The target is a hemerythrin-like domain-containing protein from Pseudomonadota. The binding site spans two helical stretches and an adjoining loop, and the binder is a nanobody.

Target sequence: MSTIVDFLGADHRACDDLFASAEAAAAQKNWDSARTLFTRFHEAMEHHLTMEEEVLFPAFEKRPGMAAGPTQVMRSEHVQMRGLMDDMANAVAASNRDGYLGLSETLNMLMQQHNLKEENMLYPMSDQVLNSERDGLIRTMEGMAR

Starting nanobody: QLQLVESGGGLVQPGGSLRLSCEASGFISRVYFDGWYRQAPGKQRELVAFIIGEGKINYADSVKGRFTISRDNAKNTVYLQMNSLRPEDTAIYYCAKWVYGEDGDYLLSSFYWGKGTPVTVSS

Predicted starting complex, target first:
């Protein structure tokens, strides 16, 4: 069975691939592709955040001494990421290359720092403190509709 | 800007002990997480022990009962006492720290790595 680090880290990689593809399409002014790829990225990212917010974070937050911890920071960064993705959706719909690329640069910086904190700290901590629940949590997240 | 420097590594025989220190220098705001990681050659970095918040401590199963993490806030130093060392404990050991920003806003938090201190457990 997979670990939380492996499962959600792989999902980070899948989101990163879609993000890069959408950015390349926008940079080349391939707007039909950019809209399609950004939509896939946006949906994949929303699914990722939802798995964390509905399954992982609540399980982590229920452990004694874990409330108001790393998950509060992650939830706040999720709000910022959603705001950037909403703005990028508007930019790609408007075929606004410079707007999209500027937002893409900002989101990339936020995602890199966010993902590093999760992959280096939150996910390994979750694998240790939620060890007995781990397989059930992963199965629940795998079963969530995209 | 926060800098972390590990010390206390070296060569030790199986069954021996070492005490690693992680000294922080620079401005330190409220600390959220202190952790020790290790990375053996060709392996992924592994979280070994951590202190979160006001003192909740956890250990990886592979070191439980042998390693002890502690913190001296007056010295801005985190320790890892390693007892009953085994050859499989051979690795570069890194400390890491997650701190809130200067104004206490959790949105300005930062994660810092030390440079690493090598530990070799060998006959």

All structures and binding verdicts here come from computation, not measurement. Numbering is sequential along each chain rather than by antibody convention, and residues belong to the nanobody unless marked as the target's. Each trial mutates the current lead, initially the starting nanobody.

Problem 1. In CDR2, N58 hydrogen-bonds to target Q128 and touches target V129, while S109 in CDR3 grazes target V73 and K117. Does N58W/S109Q improve predicted binding?

Solution. No, it makes it worse. W58 touches both target neighbours without the hydrogen bond, and Q109 only brushes target Q113. The lost bond may matter, but neither mutation is tested alone.

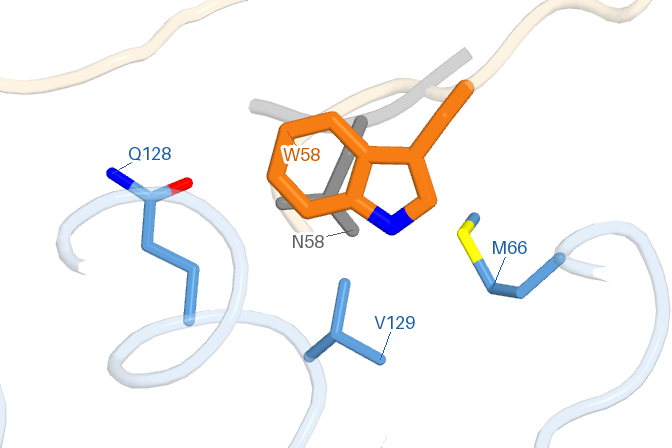
N58W beside target Q128 and V129, with the old side chain gray, the new one orange and target residues blue. Dashes in these pictures mark polar contacts in a single prediction; a bond that most other predictions lack is treated as absent in the text.

Problem 2. Y59 in CDR2 scarcely reaches target Q128. Is predicted binding enhanced by Y59R?

Solution. No, it is essentially unaltered, and the current lead stays. Arginine makes equally faint contact, suggesting a peripheral position.

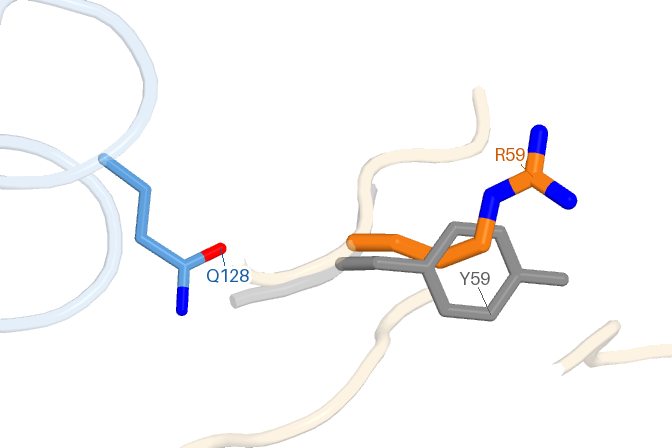
Y59R near target Q128.

Problem 3. Y32 in CDR1 rests on target G69, and F50 in CDR2 on target M125 and V129. Should Y32F/F50V be considered a predicted gain-of-binding variant?

Solution. No, it is predicted to lose binding. F32 adds target V73, but V50 loses target V129. Valine may be too short to cover this hydrophobic patch, though Y32F could also contribute.

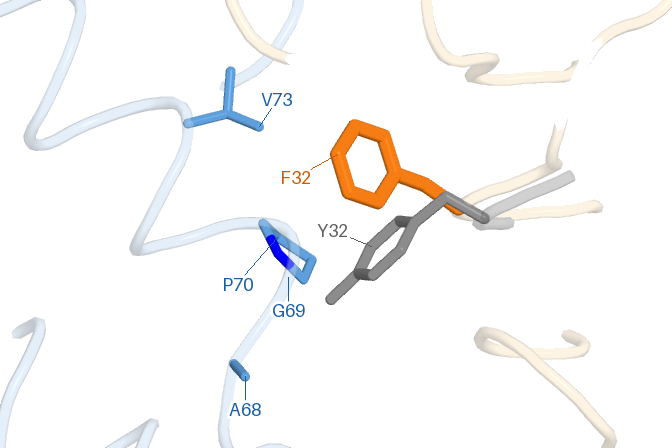
Y32F near target G69, P70 and V73.

Problem 4. F33 in CDR1 lies against target M121 and M125, while Y59 grazes target Q128. What happens to predicted binding with F33R/Y59F?

Solution. It falls sharply, and no reliable bound arrangement emerges. Burying a charge against two methionines is a plausible cause, although F33R is not isolated.

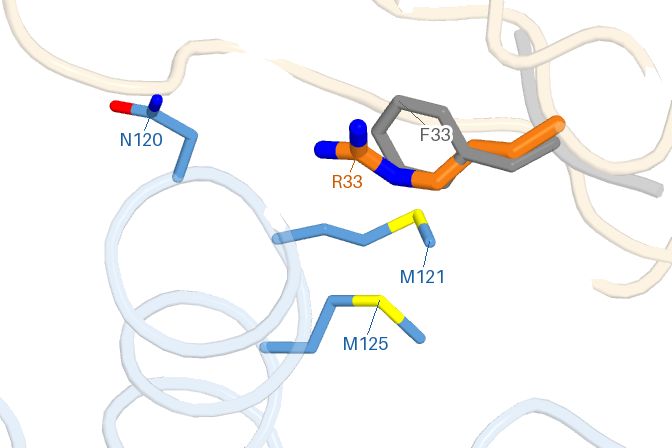
F33R with target N120, M121 and M125.

Problem 5. F50 covers target M125 and V129. True or false: compared with the current lead, F50W changes predicted binding very little.

Solution. False; it deteriorates. W50 keeps only target M125, and N58 loses its hydrogen bond to target Q128. The larger ring probably fits poorly and disturbs its neighbours.

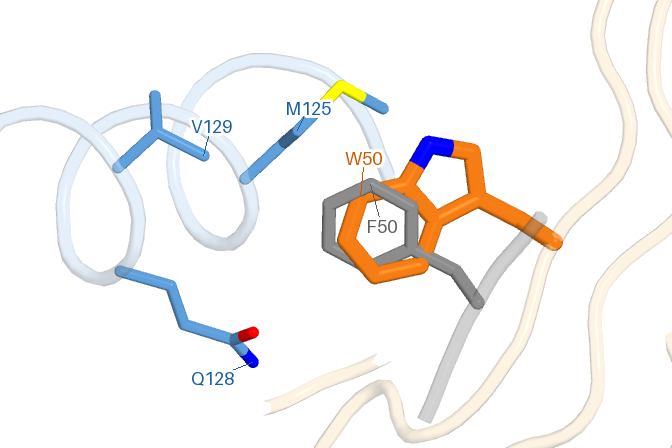
F50W beside target M125, Q128 and V129.

Problem 6. L107 in CDR3 skims target S76 and Q80. Would L107Q be preferred over the current lead?

Solution. No; neither is predicted to bind better. Q107 merely brushes target E77 and Q113, so neither side chain seems to contribute much.

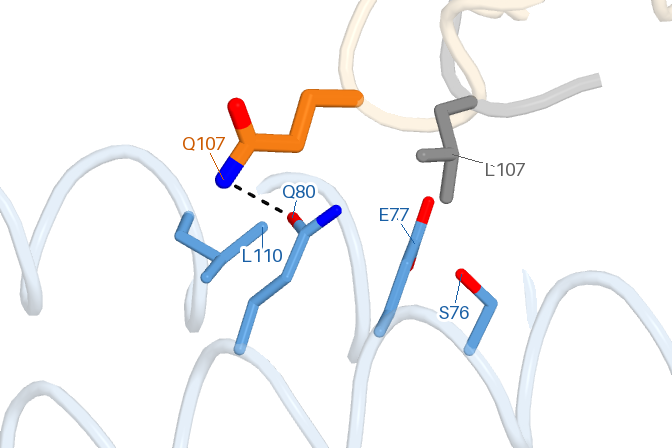
L107Q near target S76, E77 and Q80.

Problem 7. F111 in CDR3 sits against target M121. Does F111L improve predicted binding?

Solution. Yes, and it becomes the current lead. L111 contacts target K117 as well as M121. S109 gains side-chain and backbone hydrogen bonds to that lysine, while Y106 leaves target V73 and S76. The smaller hydrophobic residue may let CDR3 settle closer to the lysine.

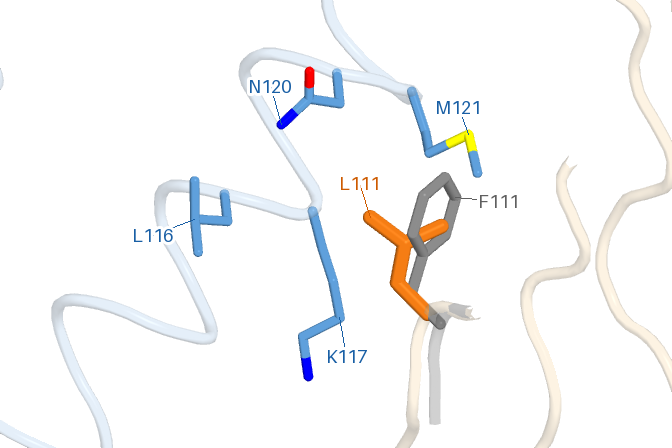
F111L beside target K117 and M121.

Problem 8. F50 now touches target M66, M125 and V129, and Y106 in CDR3 touches target T106 and L110. Is predicted binding enhanced by F50Y/Y106F?

Solution. No, it is diminished. Y50 retains only target M125, F106 meets target Q80 and T106, and N58 loses its bond to target Q128. A hydroxyl may suit the nonpolar surroundings of position 50 poorly, but the two effects cannot be separated.

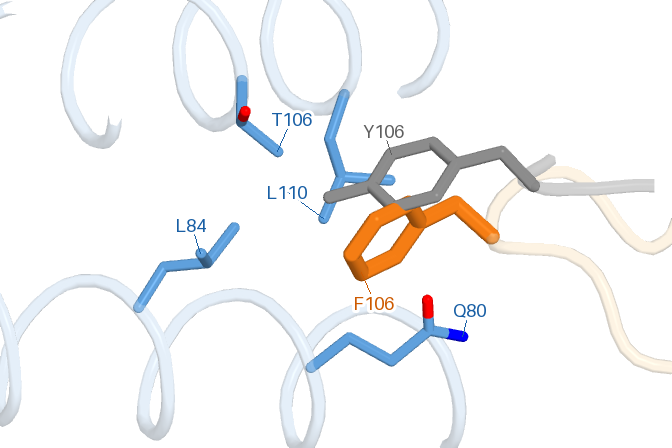
Y106F near target Q80, T106 and L110.

Problem 9. V31 in CDR1 has no lasting target contact, and K56 in CDR2 skims target P64, G65 and M66. Should V31R/K56T be considered a predicted gain-of-binding variant?

Solution. Yes, it gains modelled binding, and both mutations carry forward. T56 settles against target G65, while R31 makes no stable contact. The shorter threonine may fit the target loop better, though neither mutation can be credited alone.

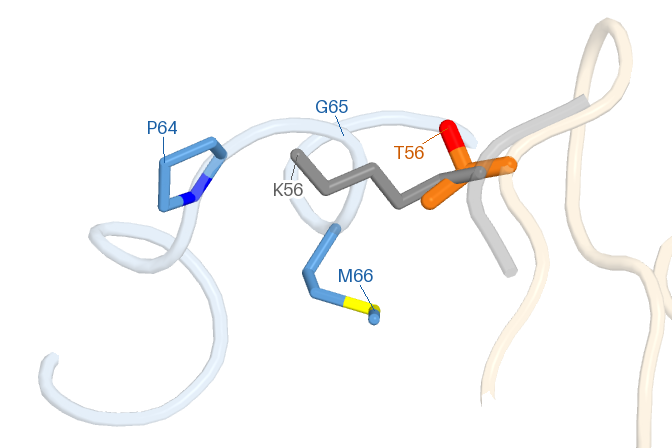
K56T beside target P64, G65 and M66.

Problem 10. Y32 now contacts target G69, P70 and V73, and F50 contacts target M66 and M125. What happens to predicted binding with Y32E/F50L?

Solution. It drops steeply, and the nanobody shifts position. E32 disengages, L50 lies on target M121 and M125, and framework L47 loses target P124 and Q128. Removing two aromatic rings and adding a charge probably undermines packing on this nonpolar surface.

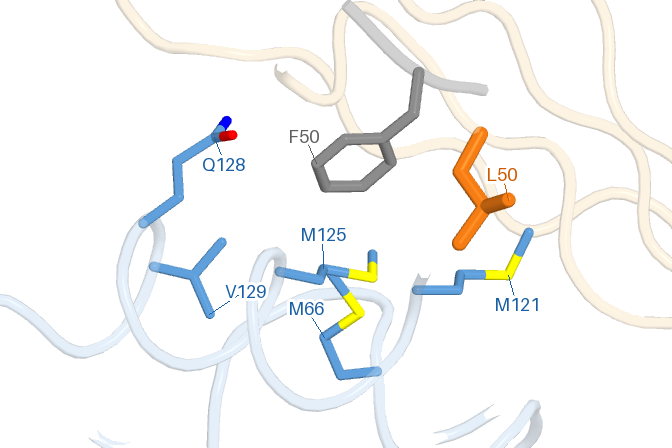
F50L with target M66, M121 and M125.

Problem 11. I52 in CDR2 nestles against target M66, P70 and M125, and L108 in CDR3 against target S76, E77 and Q80. True or false: I52Y/L108S changes predicted binding very little.

Solution. False; it deteriorates. Y52 touches target G65, M66 and P70 and hydrogen-bonds to the backbone of target A68, but S108 disengages and T56 loses target G65. The lost packing may outweigh the new bond.

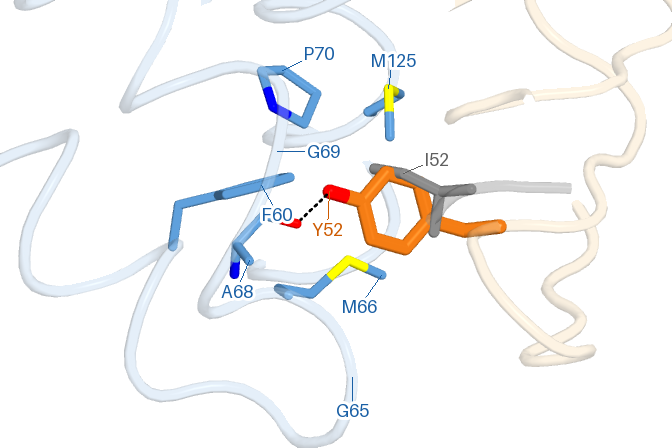
I52Y beside target G65, M66, A68 and P70.

Problem 12. W98 in CDR3 contacts target P70, M74, K117, M121 and L122. Would W98F be preferred over the current lead?

Solution. Yes, it is predicted to bind better and is kept. F98 touches target P70, V73, K117 and M121. Some contacts disappear, but a smaller ring may sit more comfortably between the helices.

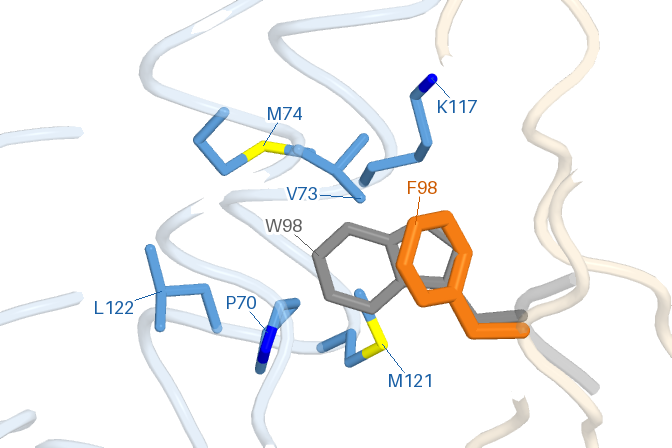
W98F among target P70, V73, K117 and M121.

Problem 13. R30 in CDR1 makes no persistent target contact. Does R30G improve predicted binding?

Solution. No, it is roughly neutral and is not kept. Glycine also stays clear of the target, which probably explains the indifference.

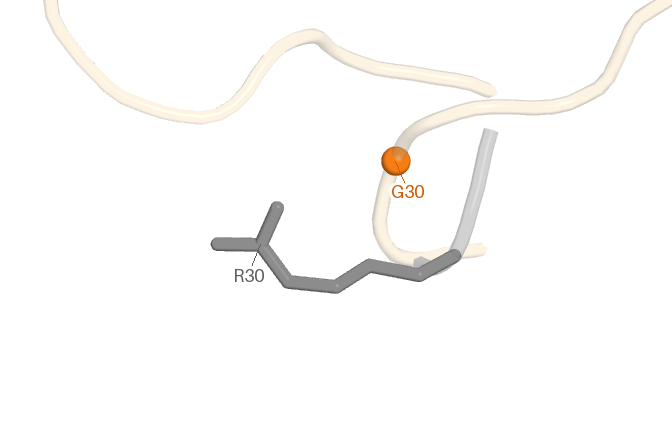
R30G, with no target residue close enough to draw.

Problem 14. I52 now rests on target M66 and G69. Is predicted binding enhanced by I52F?

Solution. No, it is diminished, even though F52 reaches target G65, M66, P70 and M125. The contacts do not explain this; perhaps a ring is too bulky beside the loop.

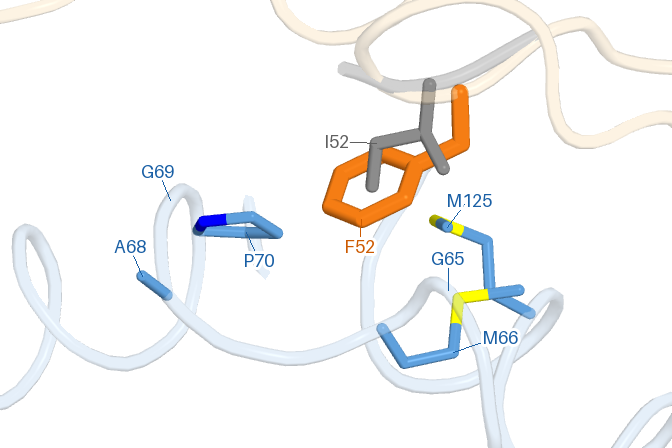
I52F near target G65, M66, P70 and M125.

Problem 15. F33 covers target M121 and M125, and Y106 now touches target V73. Should F33I/Y106I be considered a predicted gain-of-binding variant?

Solution. No, the prediction is neutral, and the current lead stands. I33 contacts target P70 and M125, while I106 disengages. Y100 gains packing against target G69 and P70 and a hydrogen bond to the backbone of target A68, which may offset the losses.

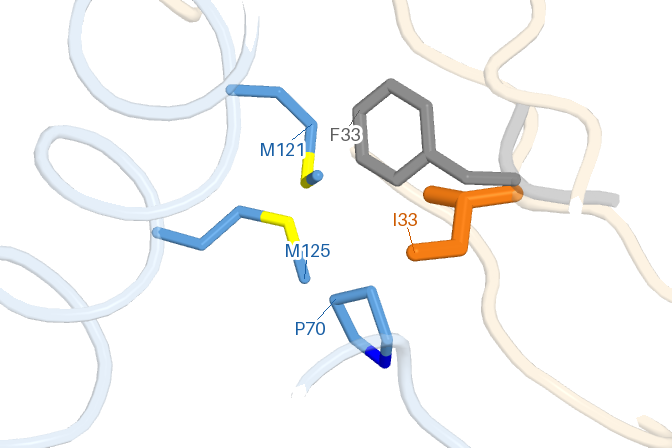
F33I beside target P70, M121 and M125.

Problem 16. In CDR3, F98 touches target P70, V73, K117 and M121, and Y100 touches target V73. What happens to predicted binding with F98L/Y100I?

Solution. It goes up, and this variant becomes the current lead. Both positions keep their partners, while T56 gains contact with target M66 and a hydrogen bond to the backbone of target G65. Together, the smaller side chains may let the nanobody seat more closely.

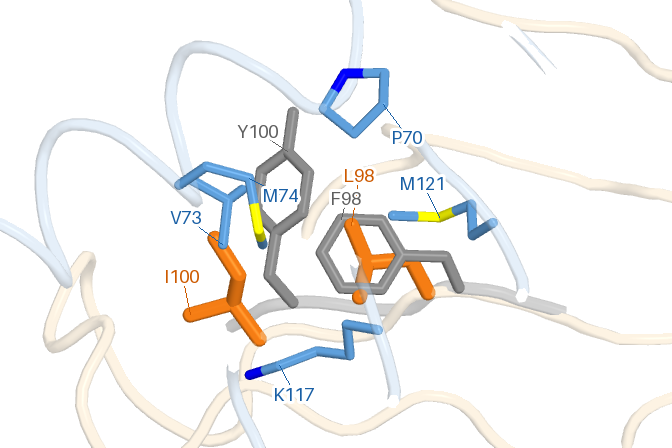
F98L/Y100I with target P70, V73, K117 and M121.

Problem 17. G53 in CDR2 grazes target A68, and S109 hydrogen-bonds to target E77 and K117. True or false: G53E/S109D changes predicted binding very little.

Solution. False; it deteriorates. E53 finds no stable partner, and D109 loses those bonds, only brushing target Q113. Repulsion between aspartate and target E77 is plausible, though G53E may share responsibility.

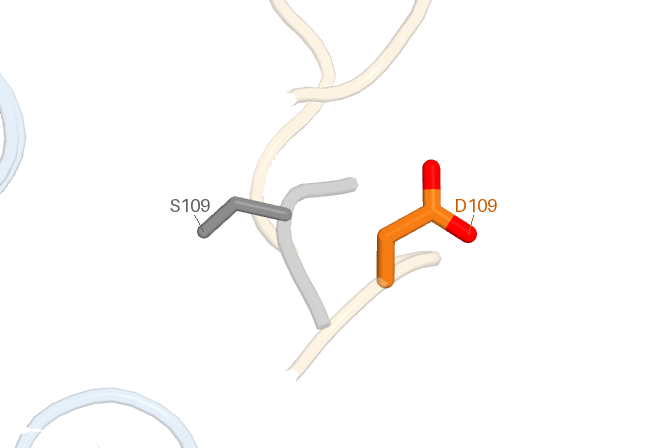
S109D, with the old binder laid onto the new pose and no target residue close enough to draw.

Problem 18. I52 lies against target M66 and G69, while Y106 now just skims target Q80. Would I52F/Y106I be preferred over the current lead?

Solution. No, the current lead is predicted to bind far better. F52 adds target P70 and M125, and I106 meets target E77, but T56 loses its hold on target G65 and M66. The ring may displace T56 from the loop, although this trial does not isolate it.

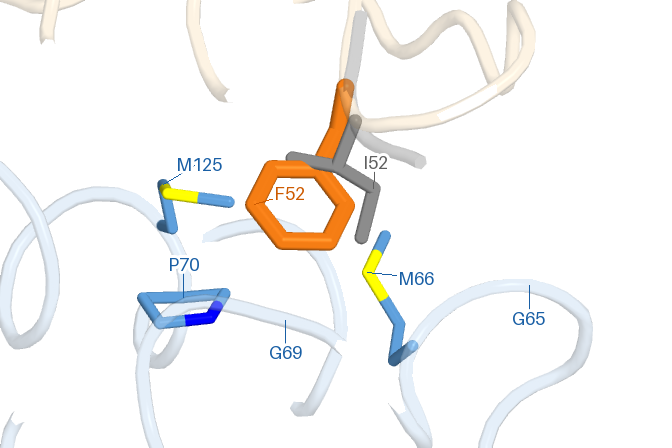
I52F beside target G65, M66, G69 and P70.

The best design comes from trial 16. It carries V31R/K56T/W98L/Y100I/F111L relative to the start and is predicted to bind far better, with a confidently modelled interface.

Final nanobody: QLQLVESGGGLVQPGGSLRLSCEASGFISRRYFDGWYRQAPGKQRELVAFIIGEGTINYADSVKGRFTISRDNAKNTVYLQMNSLRPEDTAIYYCAKLVIGEDGDYLLSSLYWGKGTPVTVSS

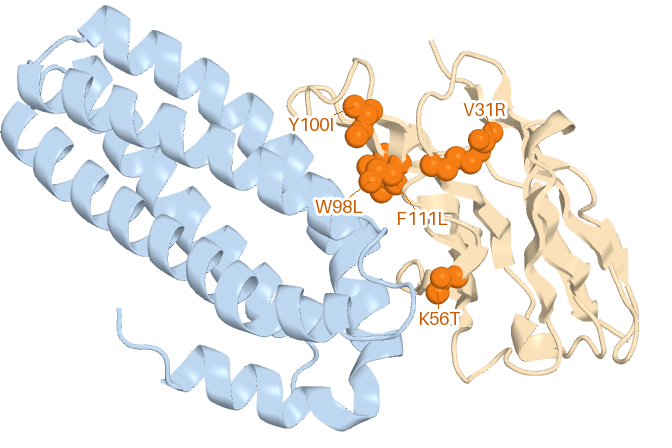
The final complex, with the target pale blue, the binder pale orange and side chains that differ from the start as orange spheres.

For this target, the predictions favor hydrophobic side chains of the right size over sheer bulk. In CDR3, that means leucine at 111 against target K117 and M121, and something smaller than tryptophan at 98, with L98 and I100 the best pairing tried around target V73. The patch around target M125 favors phenylalanine at 50 and apparently a nonpolar residue at 33, while the target loop prefers isoleucine at 52.

The favored design surrounds this core with hydrogen bonds: T56 to the backbone of target G65, N58 to target Q128, and S109 to target E77 and K117. Framework Y37, L47 and W113 also engage the target but remain untested. The predictions argue against aromatic rings at 52 and against replacing F50. Less certainly, because the evidence comes from paired mutations, they also discourage a bulky residue at 58 and charged residues at 32, 33 or 109.